The target is a Rid family detoxifying hydrolase from Cetobacterium.

Target sequence: MKNIVNTTEAPATINYSQGIELNGILYLSGQIPLNPKTMELESSDIEKQTQQTLDNIQAILKKSKYCLENIVKITTYVTNLNDFVKINKIYNRVFSNIHSVRSLIEVSKLPKNSDIMIEIVAAK

Starting minibinder sequence: SKEEERVEEVQLLLNAIVIAKEEGDEELAKEREKKFDKALEKASLEKMKEVAREYKKEDPKIFEEFLEVVEESGGEELIKYLKEVAN

Predicted complex (target, then binder):
Amino acid sequence: MKNIVNTTEAPATINYSQGIELNGILYLSGQIPLNPKTMELESSDIEKQTQQTLDNIQAILKKSKYCLENIVKITTYVTNLNDFVKINKIYNRVFSNIHSVRSLIEVSKLPKNSDIMIEIVAAK
Amino acid sequence: SKEEERVEEVQLLLNAIVIAKEEGDEELAKEREKKFDKALEKASLEKMKEVAREYKKEDPKIFEEFLEVVEESGGEELIKYLKEVAN
Repeated sequence: MKNIVNTTEAPATINYSQGIELNGILYLSGQIPLNPKTMELESSDIEKQTQQTLDNIQAILKKSKYCLENIVKITTYVTNLNDFVKINKIYNRVFSNIHSVRSLIEVSKLPKNSDIMIEIVAAK
Repeated sequence: SKEEERVEEVQLLLNAIVIAKEEGDEELAKEREKKFDKALEKASLEKMKEVAREYKKEDPKIFEEFLEVVEESGGEELIKYLKEVAN
């Protein structure tokens, strides 16, 4: 049975559900760096956008009683691959000692003119 | 296009209102309704009618919230249309 996960501590998404849990696997919608209270993109700085996006992800994980260690797959969408070094610095801090498979893809545009979107799969 | 962005903003804010209400955060819901009203003013009436029909077909709960919020602040023509779709 699918469990829908939504929290006010993360921004809404176009597709209503922030996460769906099925059979011990949690699938998150692609998260962008909106402030969950204002629903606005608050910074053009990629490090601040990355941190806000990770904070949004952590809020959804917390609501579903998952944690960072449960993450198994991280897909990162960026509008500029040159941002990778800065993004990776944040990843190393937040995801220290977490084993996950990862992809990085450059795209032409992301919602709300975000420069990063992060898609997470977690499993218990 | 800018019109697609305006429609998406309205849809995004409506989902945000629903989530706030489901979580019992009425002050956040009211704050989001104010942003919704401003976004609705910018979006084309014909596109909002299309969105309403899609909501009614695919997600009646979201449709009812759309009607409720629009009744408080929307233009008379959109309100009339939504009530016709509701019946």

Nothing here was measured at the bench: the structures and the outcomes alike are computed predictions.

What happens when V18A shortens a side chain on the binder's first helix? Predicted affinity falls sharply. In the starting design, binder Val18 rests against target Tyr16, and with alanine there the binder can no longer be placed reliably on the target. Alanine lacks the branches with which valine covers an aromatic ring, so the starting design probably depends on this small hydrophobic contact.

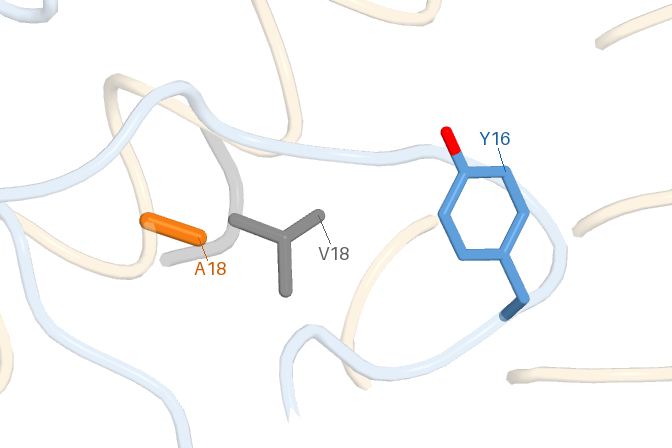
V18A is shown beside target Tyr16, with the old side chain in gray, the new one in orange and the target in blue. Dashes in these pictures mark polar contacts in a single prediction; the description keeps to bonds found in a majority of the models.

How does the complex respond to E23K, a charge reversal further along that helix? The swap is predicted to destabilize it severely. Binder Glu23 lies against target Thr8 and forms a salt bridge with target Lys63, whereas the variant has no dependable bound arrangement. A likely reason is that lysine puts a positive charge next to Lys63, turning attraction into repulsion.

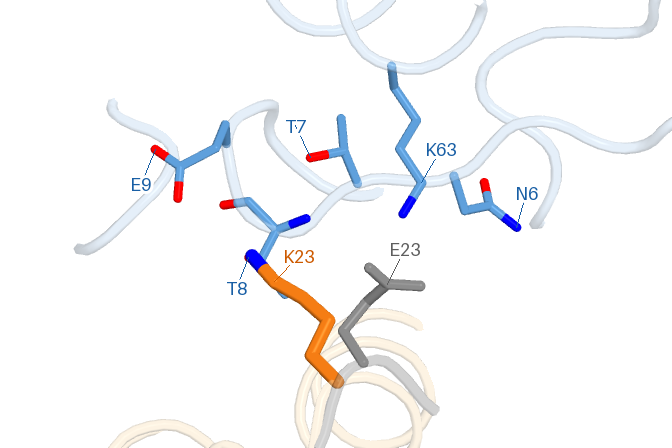
E23K is overlaid on the starting design's pose, near target Asn6, Thr7, Thr8, Glu9 and Lys63.

What about R32M+I62L, on the second and fourth helices? The modelled interaction gets much weaker. Binder Arg32 donates a hydrogen bond to the backbone of target Pro36, and binder Ile62 touches target Tyr16. Methionine cannot donate that bond, and leucine branches at a different point from isoleucine. Either change could matter, but they come together and the variant's position on the target is uncertain.

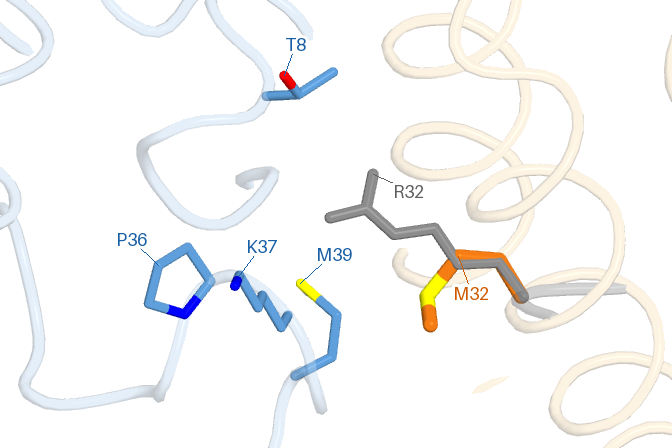
R32M is superimposed on the starting pose, with target Thr8, Pro36, Lys37 and Met39.

Suppose the same methionine comes with a different partner, as in A20P+R32M? This pair is predicted to be strongly deleterious. Binder Ala20 only grazes target Thr8, so it has little direct contact to lose. Proline, however, lacks a backbone amide hydrogen and may bend the first helix, while the hydrogen bond from binder Arg32 is again removed. No convincing complex emerges, and the two effects cannot be separated.

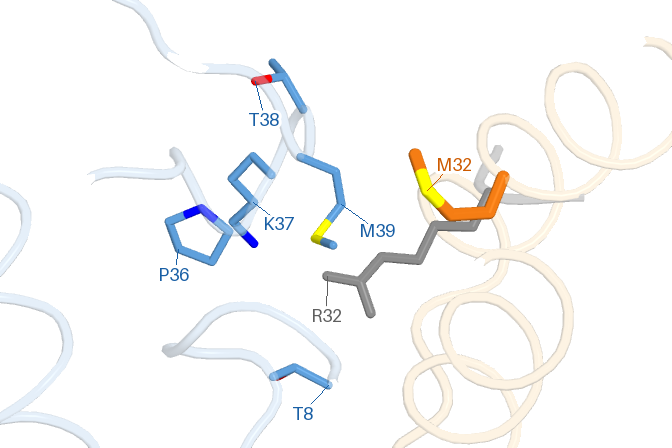
R32M appears among target Thr8, Pro36, Lys37, Thr38 and Met39.

What do the larger side chains of A16I+I19R do on the first helix? They are predicted to weaken binding greatly. Binder Ala16 sits against target Met39, and binder Ile19 nestles among target Asn6, Thr7, Thr8 and Ala12. The variant finds no settled position. Isoleucine may crowd the methionine, or the long, charged arginine may fit poorly where a compact nonpolar group lay.

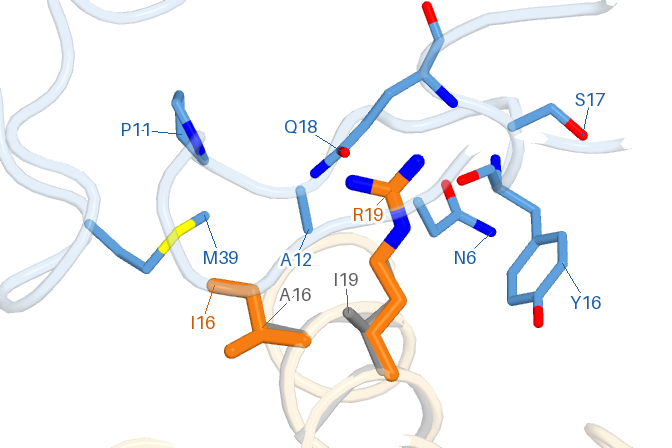
A16I+I19R is laid over the starting pose, with target residues including Asn6, Ala12, Tyr16 and Met39.

Where does E5L+E23L, which trades two glutamates for leucines, take the design? Predicted affinity drops a long way. Binder Glu5 pairs with target Lys109 near one end of the first helix, and binder Glu23 with target Lys63 near the other. Leucine suits a helix but offers a lysine neither a charge nor a hydrogen bond, which may explain why no reliable binding mode is found.

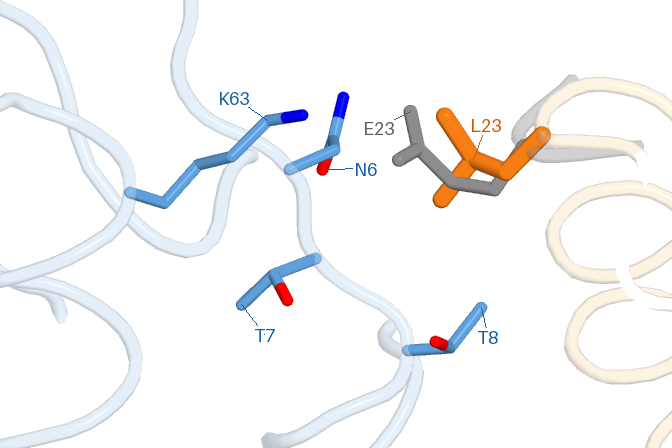
E23L is drawn with target Asn6, Thr7, Thr8 and Lys63.

And if the swaps are E5H+L28P? The result is a large predicted destabilization of the complex. Histidine is mostly uncharged at neutral pH, so it is a poor substitute for binder Glu5 opposite target Lys109. Binder Leu28 leans on target Thr8, and proline could both lose that contact and distort the second helix. The variant's placement is too uncertain to tell which matters more.

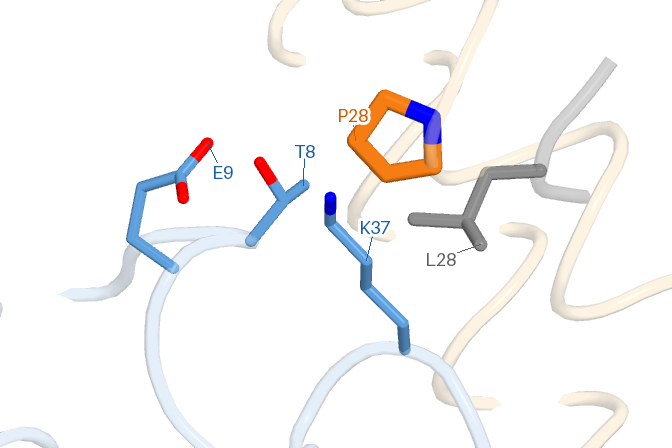
L28P is shown near target Thr8, Glu9 and Lys37.

How much difference does the single carbon removed by I19V make? The modelled interaction becomes far weaker, and the starting design remains the best design so far. Binder Ile19 reaches target Asn6, Thr7, Thr8 and Ala12, but with valine the complex is no longer well defined. Both side chains are nonpolar and branched, so reach seems to be what counts in this comparison.

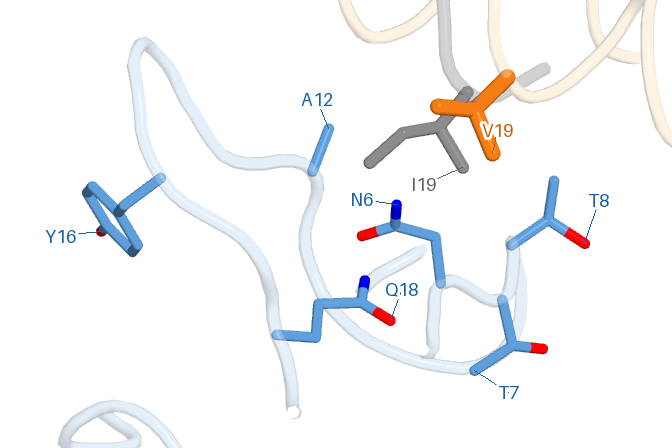
I19V is pictured with target Asn6, Thr7, Thr8, Ala12, Tyr16 and Gln18.

What follows when E8Y puts an aromatic ring early in the first helix? Predicted affinity rises sharply, and this variant becomes the best design so far. Binder Glu8 hardly reaches target Ile14, whereas Tyr8 lies against target Ile14, Pro111 and Lys112. The broad ring plausibly suits the nonpolar surface offered by isoleucine, proline and the carbon stem of lysine. Contacts shift elsewhere too: binder Leu13 now meets target Met39, and binder Ile19 gains target Tyr16 while losing target Thr8.

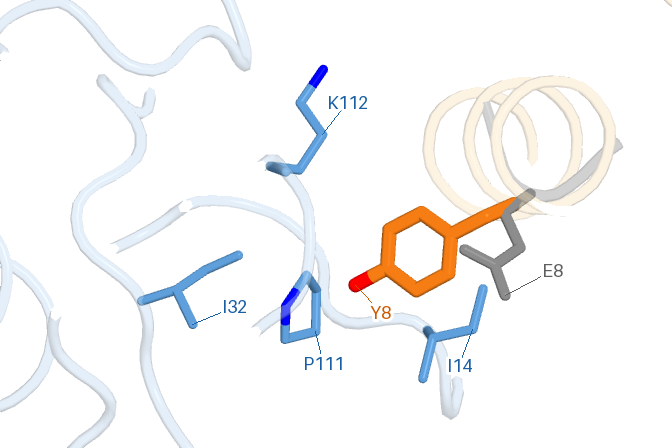
E8Y is shown with target Ile14, Ile32, Pro111 and Lys112.

With Tyr8 carried forward, how does L13W+K61V fare? It is predicted to weaken binding. Binder Leu13 touches target Met39, and tryptophan extends that contact to Thr38. On the fourth helix, binder Lys61 only brushes target Tyr16, and valine makes no lasting contact.

Binder Gln11, Asn15 and Ile19 gain packing against target Ile14, Thr13 and Thr7, respectively. However, binder Tyr8 loses target Pro111 and Lys112, and the salt bridge from binder Glu5 to target Lys109 breaks. The pair may shift the helix, giving up contacts worth more than those it gains.

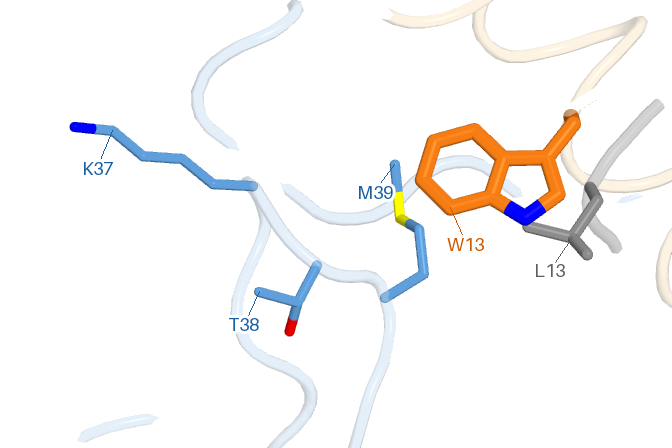
L13W appears beside target Lys37, Thr38 and Met39.

What is the effect of L13E+A16P, in the middle of the first helix? The variant is predicted to be highly deleterious. Binder Leu13 and Ala16 both touch target Met39, and after the swaps the binder has no trustworthy placement. Glutamate brings a charge to a nonpolar contact and proline can kink the helix, so either could be responsible.

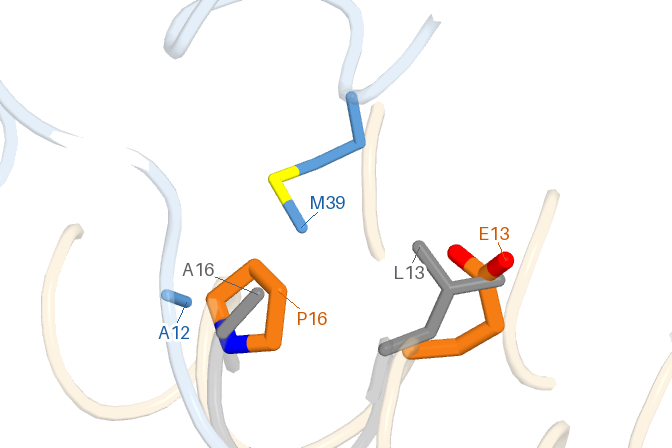
L13E+A16P is drawn with target Ala12 and Met39.

How does a lysine do opposite the target's tyrosine, in V18K? Predicted affinity falls. Binder Val18 presses against target Tyr16, while Lys18 keeps no consistent contact with the target. Lysine can interact favorably with aromatic rings, but here its flexible, charged side chain probably prefers the solvent.

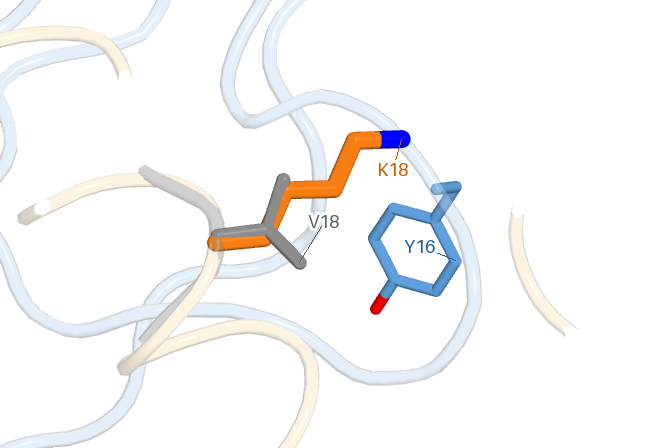
V18K is shown next to target Tyr16.

What does R32S, a swap to a small polar residue on the second helix, do by itself? The modelled interaction gets much weaker. Binder Arg32 reaches the backbone of target Pro36, and the serine variant cannot be positioned with any certainty. Serine can donate a hydrogen bond too, but it is probably too short to reach this loop or to lie against it.

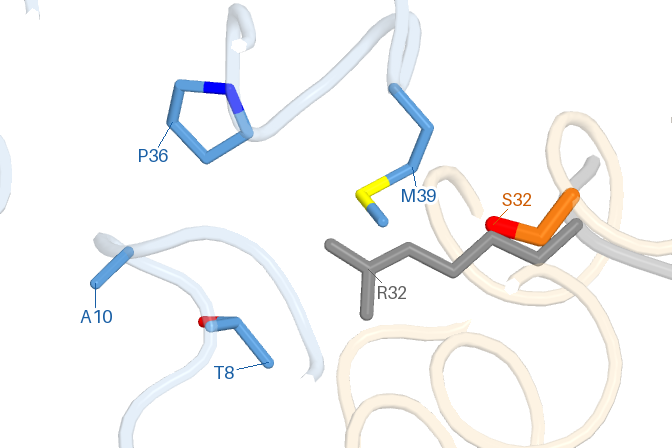
R32S is pictured with target Thr8, Ala10, Pro36 and Met39.

What if two side chains are shortened at once, in E9D+V18A? The pair is predicted to be roughly neutral, and it is not carried forward. Binder Asp9 keeps the salt bridge that Glu9 makes with target Lys112, without the close approach to the like charge of target Glu40. Binder Ala18, meanwhile, retains only a trace of valine's contact with target Tyr16.

V18A alone is very costly in the starting design. Reduced repulsion may offset that cost here, or binder Tyr8 may anchor the complex well enough to tolerate it, and this variant cannot distinguish the two.

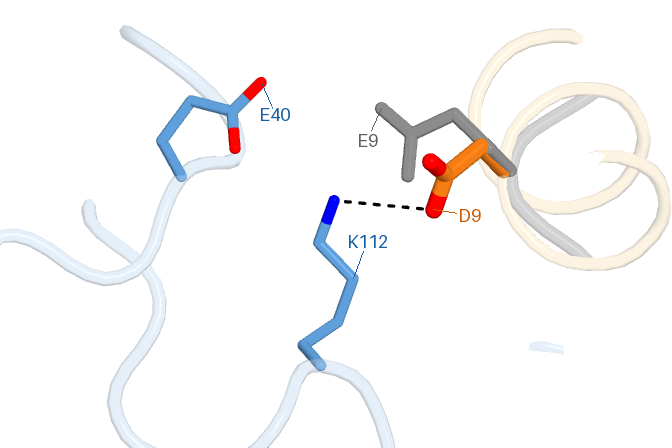
E9D is shown with target Glu40 and Lys112.

What comes of N15S+R32M, which changes both the first and second helices? It is predicted to strengthen binding, and both swaps join E8Y in the best design so far. Binder Asn15 forms hydrogen bonds to the backbone of target Thr13 and Ile14, and Ser15 keeps the bond to Thr13 along with the contact with target Tyr16. Binder Met32 gives up arginine's bond to target Pro36 and instead lies along target Thr38 and Met39.

Elsewhere, binder Gln11 meets target Ile14, binder Leu28 meets target Lys37, and binder Lys35 forms a salt bridge with target Glu40. Target Tyr16 loses its contact with binder Ile19 and its hydrogen bond with binder Glu22.

Methionine may be long enough to replace a polar contact with packing, where serine at position 32 is not. Still, R32M also appears in two much poorer variants, with other partners and without Tyr8, and neither swap here is tested alone, so the credit belongs to the pair.

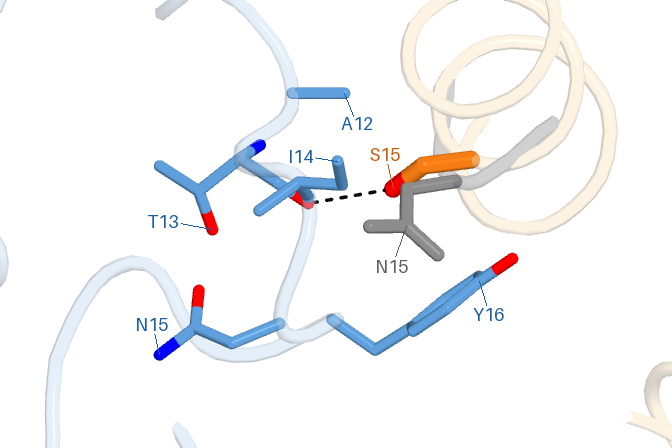
N15S on the binder is drawn against the target's Ala12, Thr13, Ile14, Asn15 and Tyr16.

What happens when E23Q replaces an acid with its amide? Predicted affinity is essentially unchanged, so Glu23 stays. Binder Gln23 still rests on target Thr8, and a hydrogen bond to target Lys63 replaces the salt bridge. In this design, at least, a hydrogen bond acceptor seems to be enough. That fits the earlier variants with lysine or leucine here, since neither side chain can accept such a bond.

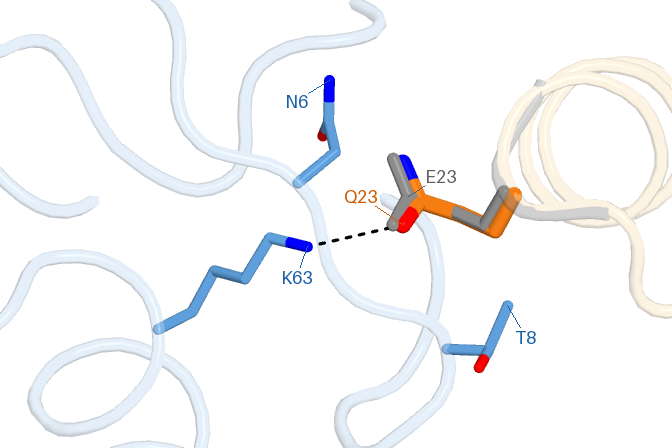
E23Q appears with target Asn6, Thr8 and Lys63.

The best design overall is E8Y+N15S+R32M, which has a confidently modelled interface and is predicted to bind far more strongly than the starting design.

Final sequence: SKEEERVYEVQLLLSAIVIAKEEGDEELAKEMEKKFDKALEKASLEKMKEVAREYKKEDPKIFEEFLEVVEESGGEELIKYLKEVAN

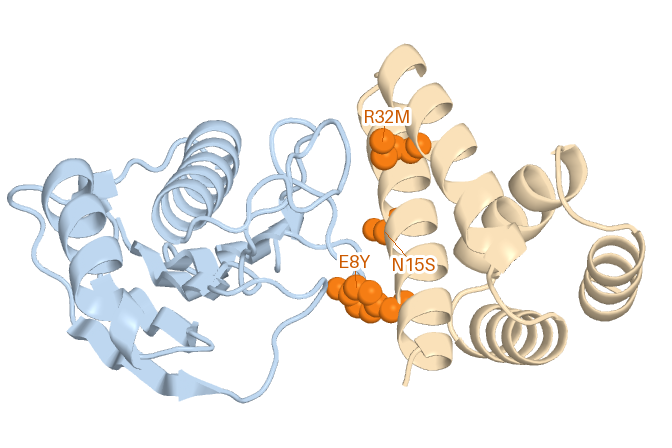
The whole final complex is shown with the target in pale blue, the binder in pale orange and the side chains changed by E8Y+N15S+R32M as orange spheres.

The predictions favor a binder whose first helix lies along the target's loops, supported by the second helix. The clearest gain comes from tyrosine at binder position 8, covering target Ile14, Pro111 and Lys112. Around target Met39, the favored design has nonpolar side chains: binder Leu12, Leu13, a small Ala16 and a long Met32, the last arriving together with Ser15 and its hydrogen bond to the backbone of target Thr13. Binder Val18 and Ile62 cover target Tyr16, binder Leu28 meets target Thr8 and Lys37, and position 19 appears to need isoleucine's reach toward target Asn6.

Around this packing, the favored design pairs binder Glu5 with target Lys109, an acid at binder position 9 with target Lys112, and binder Lys35 with target Glu40. Either glutamate or glutamine serves at binder position 23, facing target Lys63. The predictions argue against lysine at binder positions 18 or 23, valine at 19 and serine at 32, and they make alanine at 18 a risk that depends on the rest of the design. On the less direct evidence of paired swaps, they also disfavor proline within the contacting helices, tryptophan or glutamate at position 13, and removing the acid at position 5.